The starting design is a 65-residue minibinder with an acidic loop followed by two helices, set against a Uma2 family endonuclease from a Chloroflexota bacterium. All the complexes here are computer models, so every structure and binding outcome is a prediction rather than a measurement.

Target: MVVAVTTVDRKRAYTADEFEELPNDKKLYELIERALVRKMSPGDEHGQISFHLLTHLILLDPQHKLGMMWPGTSFRLNPTNVPIPDLAFVVAGRIPPKSKKAMAVIPDLVVEVHSPRYLASQARRTLTDLKIRLYQVAGVQIIWAINPSNQTVEVYHQGQLAPVVVLSLGDDLDGEAVIPGFKLRVSQLFK

Starting binder: EDEDDEFEDEDDEREDLEIAEFILERMMERLSRRLRNNPGDREAREMLELVREYLREVREALEEM

Backbone model:
Amino acid sequence: MVVAVTTVDRKRAYTADEFEELPNDKKLYELIERALVRKMSPGDEHGQISFHLLTHLILLDPQHKLGMMWPGTSFRLNPTNVPIPDLAFVVAGRIPPKSKKAMAVIPDLVVEVHSPRYLASQARRTLTDLKIRLYQVAGVQIIWAINPSNQTVEVYHQGQLAPVVVLSLGDDLDGEAVIPGFKLRVSQLFK
Amino acid sequence: EDEDDEFEDEDDEREDLEIAEFILERMMERLSRRLRNNPGDREAREMLELVREYLREVREALEEM
């Protein structure tokens, strides 16, 4: 019986090429260092935060001259990693042609929203932090790690392990050189 | 068992810890190689220390299960 070959085996290592050839289950997983990591369904806080970020970007850049923000999209970073950031920003000149596959580009900015349910698990806390390290190693310039539990945003830059700043409700989230002119009060993410 | 991968439970936690261990071991291997090729790579050195700390914690959690 050949049918068993089509079942996703969570316990083996995959290359990005092998991962993209998996049957209908691959959108439920990220590929991190050749391991399949289950993608958890986003909660209402993920949706709310994504809405505010996307809306603010559209109002700032309605003609996409700066770039585009990609919610829940797979990014093929290298032969062993295909993560799904909660949001990713790619500057306009770097957006690849449509392929109906994972985007083959290193995002310029990534957003990860920490769910309280995820952080209650040591495994999930570790996997989440490893994704941040993966983005840094891959060359992502800015990472926004948003924690709804304490209403903060840790801002990471490429090349520095520690956050360059931790923002609280009264501070502004800043797109810096990657998204020039993007500024949004942190408190607005949680409304 | 494989169909339970879509649900959050204790089996998922053990499996996710095993996956994290696998990822951490691969990262440690790669970062060690990077440091051998460029011993002055401060970022790789700092990240290797973090990865080693996580690996220790993950292994301890697996032993307690």
């Amino acid at each position: 019986m050949v049918v068993a070959v089509t079942t996703v085996d969570r316990k083996r290592a995959y290359t990005a090429d092998e991962f993209e050839e998996l049957p209908n289950d691959k959108k439920l997983y990220e590929l991190i260092e050749r391991a399949l990591v289950r993608k958890m369904s986003p909660g209402d806080e993920h949706g709310q935060i994504s809405f505010h970020l996307l809306t603010h970007l559209i109002l700032l850049d309605p003609q996409h001259k700066l770039g585009m923000m990609w919610p829940g999209t797979s990014f093929r970073l290298n032969p062993t990693n295909v993560p799904i950031p909660d949001l990713a920003f790619v500057v306009a000149g770097r957006i690849p042609p449509k392929s109906k596959k994972a985007m083959a580009v290193i995002p310029d900015l990534v957003v990860e929203v920490h769910s309280p349910r995820y952080l209650a698990s040591q495994a999930r806390r570790t996997l989440t932090d490893l994704k941040i390290r993966l983005y840094q190693v891959a060359g992502v310039q800015i990472i926004w790690a948003i924690n709804p539990s304490n209403q903060t945003v840790e801002v990471y830059h490429q090349g520095q392990l520690a956050p360059v700043v931790v923002l609280s409700l009264g501070d502004d989230l800043d797109g810096e050189a990657v998204i020039p002119g993007f500024k949004l009060r942190v408190s607005q993410l949680f409304k | 068992e494989d169909e339970d991968d879509e649900f959050e439970d204790e089996d998922d936690e053990r499996e996710d810890l095993e996956i994290a261990e696998f990822i951490l071991e691969r990262m440690m291997e790669r970062l060690s190689r990077r440091l051998r090729n460029n011993p002055g790579d401060r970022e790789a050195r700092e990240m290797l220390e973090l990865v080693r700390e996580y690996l220790r914690e993950v292994r301890e959690a697996l032993e307690e299960m």

Helix 1 runs from the target's R10, R38 and S121 past L127 and L130 to E33. Helix 2 lies along target residues Q122 to V137 and reaches G159. Each round makes substitutions in the baseline, the best binder so far.

## Round 1

True or false: would E13D outperform the baseline? The binder's E13 hydrogen-bonds to the target's S121 and the backbone of A123.

False, it is predicted to underperform. D13 only grazes those residues, and the binder's D16 loses salt bridges to target R10 and R38. Aspartate keeps the charge but is one carbon shorter, so reach probably matters here.

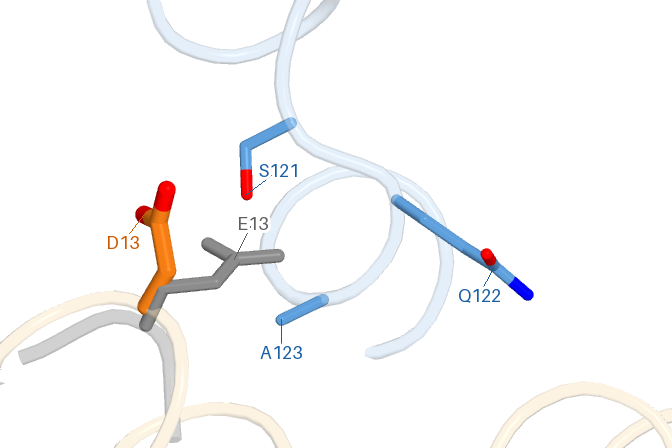
E13D near S121, Q122 and A123, with the old side chain gray, the new one orange and target residues blue. Only one of the repeated predictions is pictured each time, with dashes for its possible hydrogen bonds; only those that persist from model to model count as bonds in the text.

## Round 2

Should we prioritize F22I? The binder's F22 rests against the target's A13 and A35.

Yes, predicted binding rises, and this becomes the baseline. I22 leans on target K11 instead. A smaller side chain may let helix 1 settle more comfortably, though the contacts alone do not explain the gain.

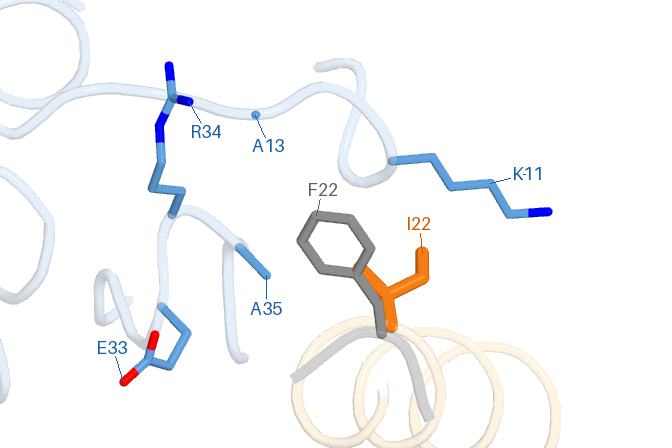
F22I beside target K11, A13 and A35.

## Round 3

Does D2N compromise binding? D2, in the binder's loop, has no lasting contact with the target.

No, predicted binding is intact, and the baseline stays. N2 finds no partner either, so removing this distant charge seems to matter little.

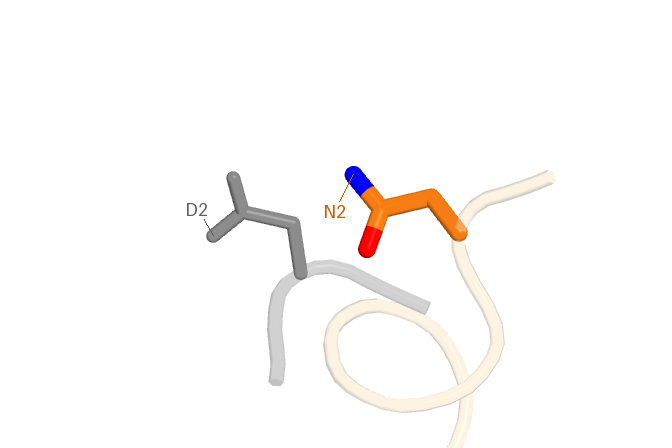
D2N, with the old binder laid onto the new pose and no target residue near enough to draw.

## Round 4

Is D9Y+L24A+M27H predicted to be the better binder? D9 has no steady partner, L24 touches target L130, and M27 touches both E33 and L130.

No, it is predicted comparable, and we keep the baseline. On the target, Y9 finds R117, A24 still reaches L130, and H27 lies against E33 and R133. The binder's Y54 loses its hydrogen bond to D129, so gains and losses may cancel.

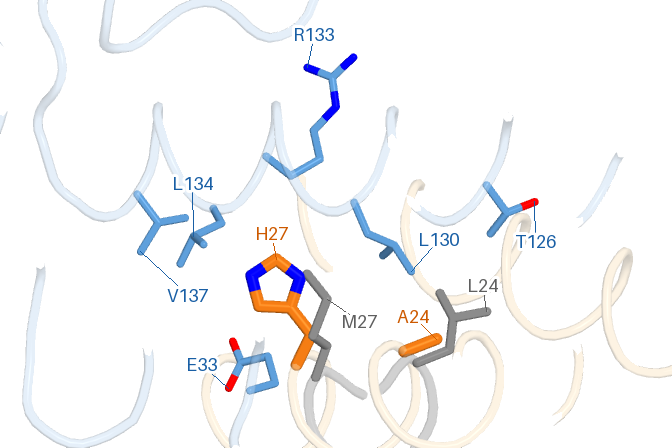
M27H and L24A near target E33, L130 and R133.

## Round 5

True or false: would E15R+L24M+V58M beat the baseline? E15 forms salt bridges with target R10 and R38, L24 meets L130, and V58 just brushes T126.

False, it is expected to do worse. M24 keeps target L130 and M58 gains Q122 and T126, but R15 hardly meets R10. Putting a positive charge beside the target's arginines is a plausible cause, though it is not tested alone.

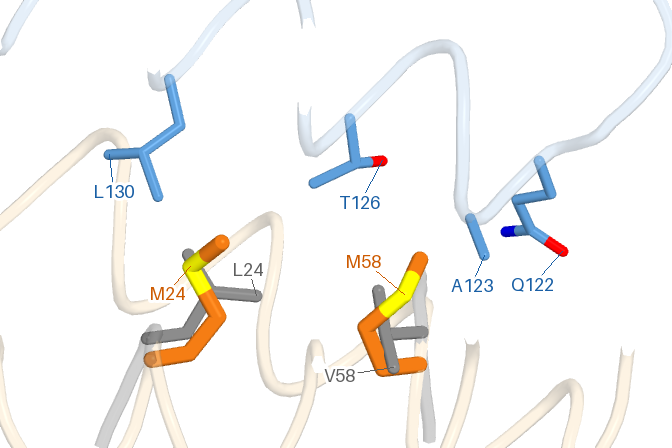
V58M and L24M near target Q122, T126 and L130.

## Round 6

Should we make E13D+L17F+L24K a priority? E13 hydrogen-bonds to the target's S121 and the backbone of Q122 and A123. L17 rests on Q122 and A123, and L24 on L130.

No, predicted binding falls sharply. D13 holds target S121 but loses the backbone bonds, F17 keeps leucine's partners, and K24 lies against T126 and L130. E13D already hurts alone, and a charge beside hydrophobic L130 may add to the cost.

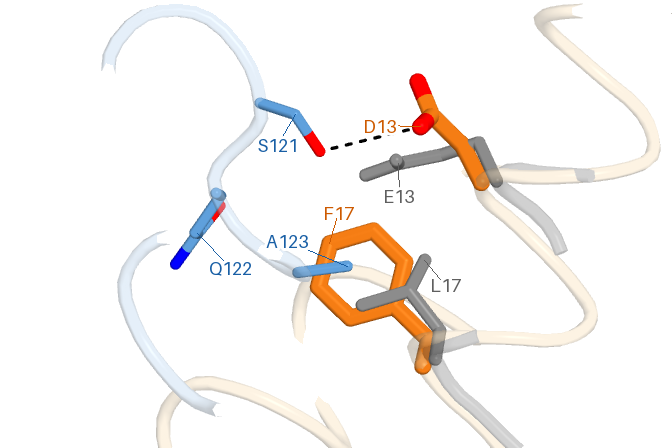
E13D and L17F beside target S121, Q122 and A123.

## Round 7

Does E15N+R26H+A61M weaken binding? E15 pairs with target R10 and R38, R26 hydrogen-bonds to the backbone of E33, and A61 skims Q122.

Yes, predicted binding is badly compromised. H26 keeps the backbone bond and adds target R34, while M61 settles against Q122. But neutral N15 forms no salt bridges, and the binder's D12 also loses R38. Weaker pairing with these arginines may outweigh the new packing.

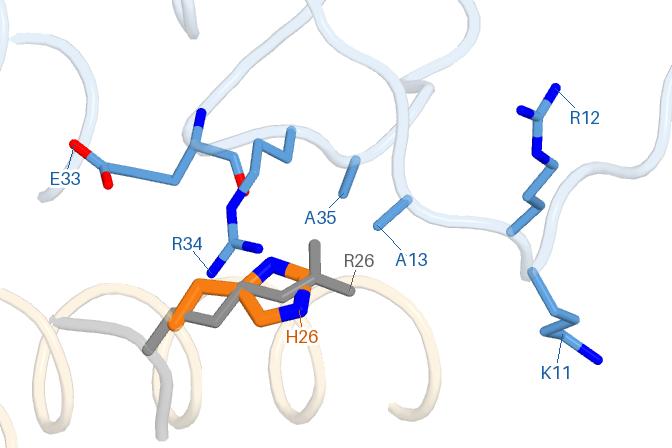
R26H beside target E33 and R34.

## Round 8

Is R30H+E43F+E64A the better binder in the models? R30 forms a salt bridge with target E33, E43 touches G159, and E64 has no regular partner.

Yes, it is predicted better and becomes the baseline. Neither H30 nor A64 holds the target, but F43 spreads across its Q136, V137, G159, Q160 and L161. An aromatic ring should cover this partly hydrophobic patch better than a carboxylate. That is the likeliest explanation, although the substitutions arrive together.

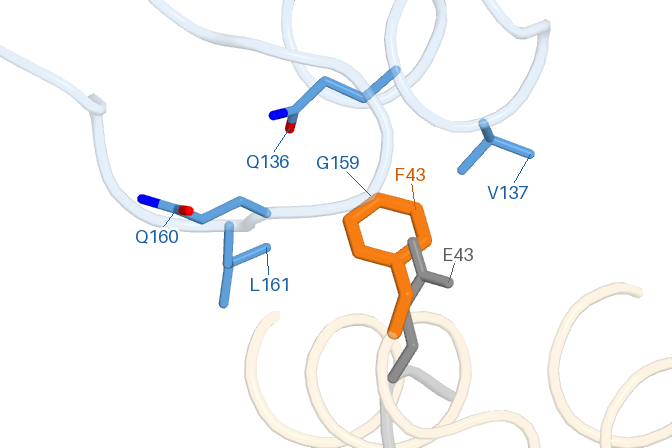
E43F among target Q136, V137, G159, Q160 and L161.

## Round 9

True or false: would E13V+I22Y+L24M improve on the baseline? E13 bonds to target S121 and A123, I22 now only skirts K11 and A35, and L24 touches L130.

False, it is predicted to underperform by a wide margin. Y22 meets target A35 and M24 adds T126, but V13 loses hold entirely. Valine's side chain cannot hydrogen-bond, which probably contributes, and restoring a ring at 22 may also cost something.

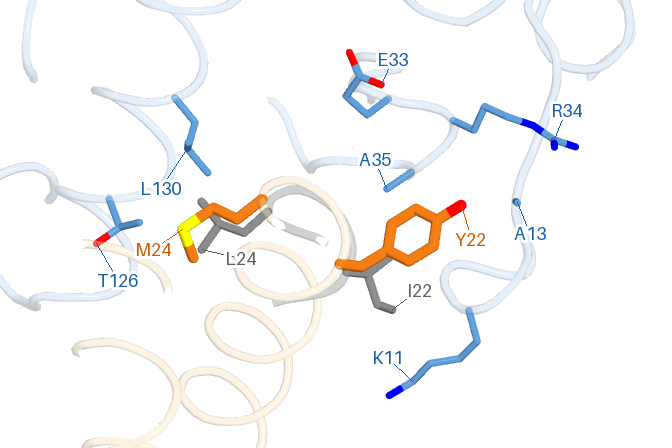
I22Y and L24M near target A35, T126 and L130.

## Round 10

Should E15D+Y54D+V58A move up our list? E15 pairs with target R10, Y54 hydrogen-bonds to D129 and touches L130, and V58 grazes Q122 and T126.

There is no particular reason, since predicted binding is about unchanged, and the baseline stands. D15 scarcely reaches target R10 and A58 drops out of contact, but D54 forms a salt bridge with R133, perhaps compensating. Losing the salt bridge at 15 is therefore not always costly in the models, at least when the residue stays acidic.

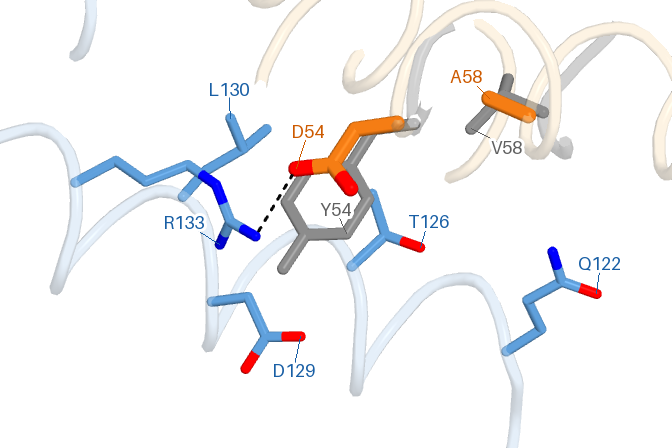
Y54D and V58A near target T126, D129 and R133.

## Round 11

Does binding suffer with E13L+D16P+E46S? E13 bonds to target S121 and A123, D16 pairs with R10 and R124 while touching L127, and E46 brushes L161.

Yes, it is predicted to suffer. L13 makes only glancing contacts, P16 keeps target L127 without the salt bridges, and S46 stays marginal. The lost hydrogen bonds at 13 are a likely cause, and proline, lacking a backbone NH, may also disturb helix 1.

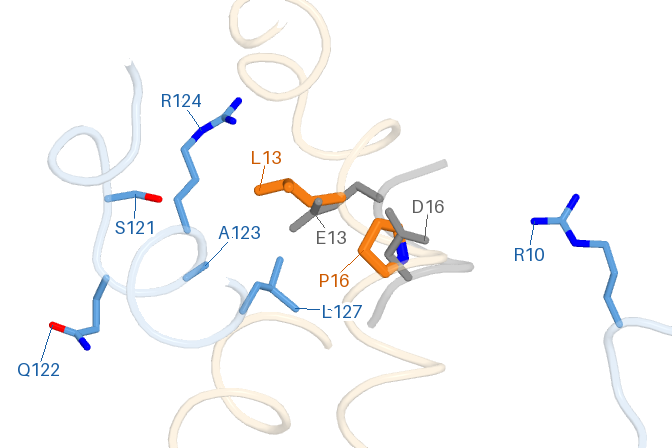
E13L and D16P near target S121, A123, R124 and L127.

## Round 12

Is M27W+F43Q+M47Y expected to bind better? M27 touches target E33 and L130, F43 covers the patch from Q136 to L161, and M47 meets R133, V137 and L161.

No, it is predicted worse. W27 hydrogen-bonds to target E33 and reaches R133, L134 and V137, while Y47 bonds to Q136. Q43, however, retains only a light touch on V137. The new contacts apparently cannot replace the phenylalanine's coverage, though the bulkier residues could carry costs of their own.

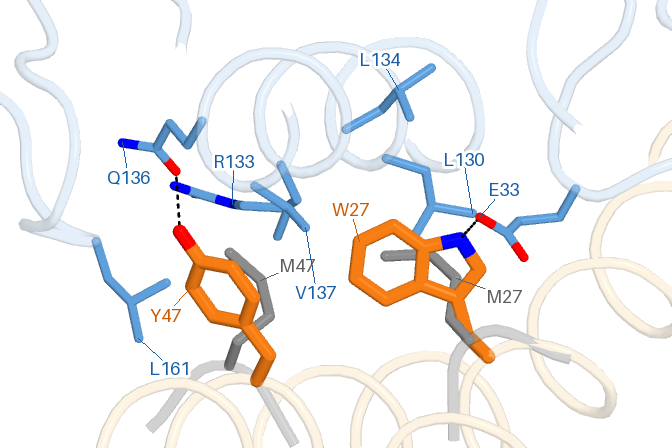
M47Y and M27W near target E33, R133, Q136 and V137.

## Round 13

True or false: would F7D+E8L+D16L outperform the baseline? F7 and E8 have no lasting target contacts, while D16 forms salt bridges with target R10 and R124 and touches L127.

True, it is predicted to outperform it and becomes the baseline. L16 nestles against target A123, R124 and L127. D7 stays free, but L8's backbone hydrogen-bonds to target R38, and the binder's D11 pairs with that arginine too. Hydrophobic packing at 16 and a better-seated loop could both contribute.

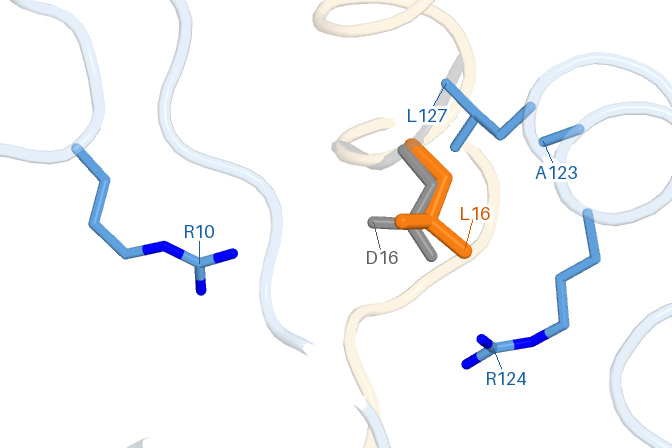
D16L beside target A123, R124 and L127.

## Round 14

Does E13K+A20V+L50F deserve priority? E13 bonds to target S121 and A123, A20 sits against L127, and L50 against R133.

No, predicted binding drops steeply. K13 finds no steady partner, V20 shifts to target A123 and T126, and F50 stays on R133. Lysine cannot accept hydrogen bonds as glutamate does, which probably hurts, and the larger valine may crowd the helix.

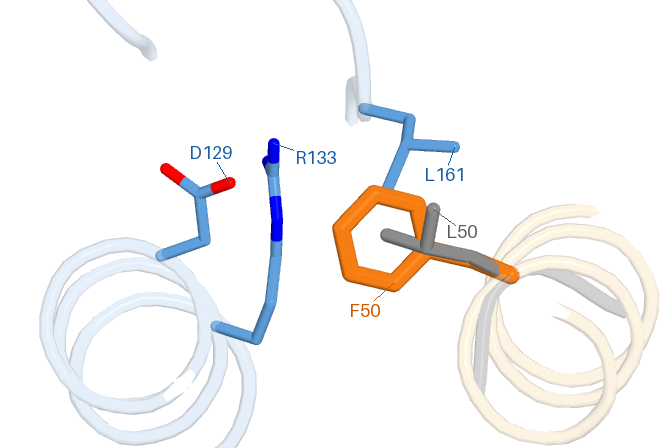
L50F near target D129, R133 and L161.

## Round 15

Does L8K compromise binding? The binder's L8 hydrogen-bonds to target R38 through its backbone.

No, binding is expected to hold, and the baseline is unchanged. K8 makes the same bond. Both residues offer the same backbone, which suggests that the leucine side chain itself contributes little.

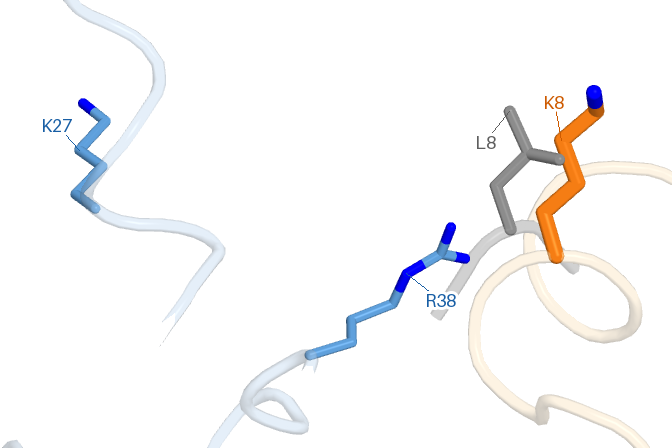
L8K near target K27 and R38.

## Round 16

Is E10P+R26E+M27N predicted to be the stronger binder? The binder's E10 skims target R38, R117 and R124, R26 bonds to the backbone of E33, and M27 touches E33 and L130.

No, it is predicted weaker. P10 makes no steady contact, E26 trades the backbone bond for a salt bridge with target R34, and N27 loses L130. The new charge pair seemingly fails to repay these losses.

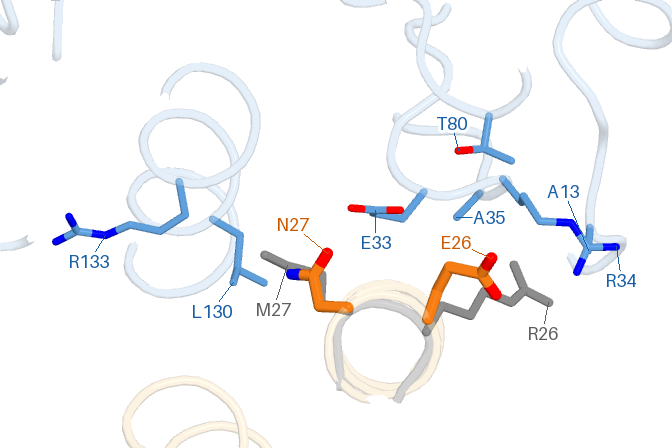
R26E and M27N near target E33, R34 and L130.

## What the target wants

The best design comes from round 13 and carries F7D+E8L+D16L+F22I+R30H+E43F+E64A. It is predicted to bind far better than the start, with a confidently modelled interface.

Final binder: EDEDDEDLDEDDERELLEIAEIILERMMEHLSRRLRNNPGDRFAREMLELVREYLREVREALEAM

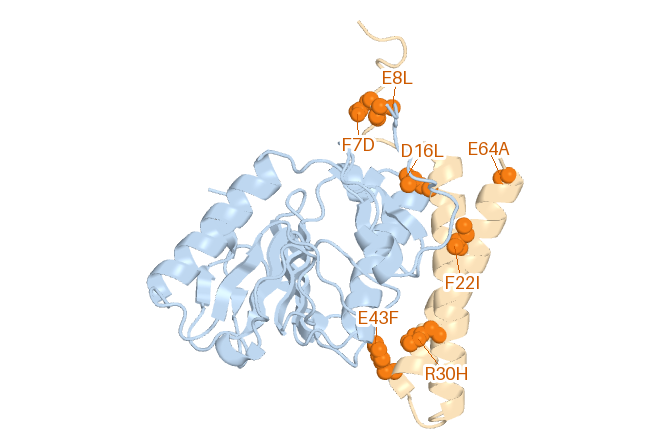
The final complex, with the target pale blue, the binder pale orange and side chains that differ from the start as orange spheres.

The predictions favor glutamate at binder position 13, long enough to hydrogen-bond to both the target's S121 and the A123 backbone. Every variant replacing it fares worse, though only aspartate is tried alone.

They also favor a hydrophobic face on helix 1, with L16, L17, A20, L24 and M27 along target A123, L127 and L130, and I23 against I32 and A35. Isoleucine is preferred to phenylalanine at 22, and R26 holds the target's E33 backbone. On helix 2, the models favor phenylalanine at 43 over the target's Q136 and L161, supported by M47 and L50 against R133. Y54 bonds to target D129, though a variant with aspartate there ties.

Acidic side chains suit the target's basic patch, with the binder's D11 pairing with R10 and R38, and E18 with K11. Binder positions 2 and 8 look tolerant. The predictions argue against losing the acid at 15 and, less directly, against proline at 16, lysine at 24 or glutamine at 43, all tried only in combinations. In these models, extra contacts seldom help when an existing anchor is given up.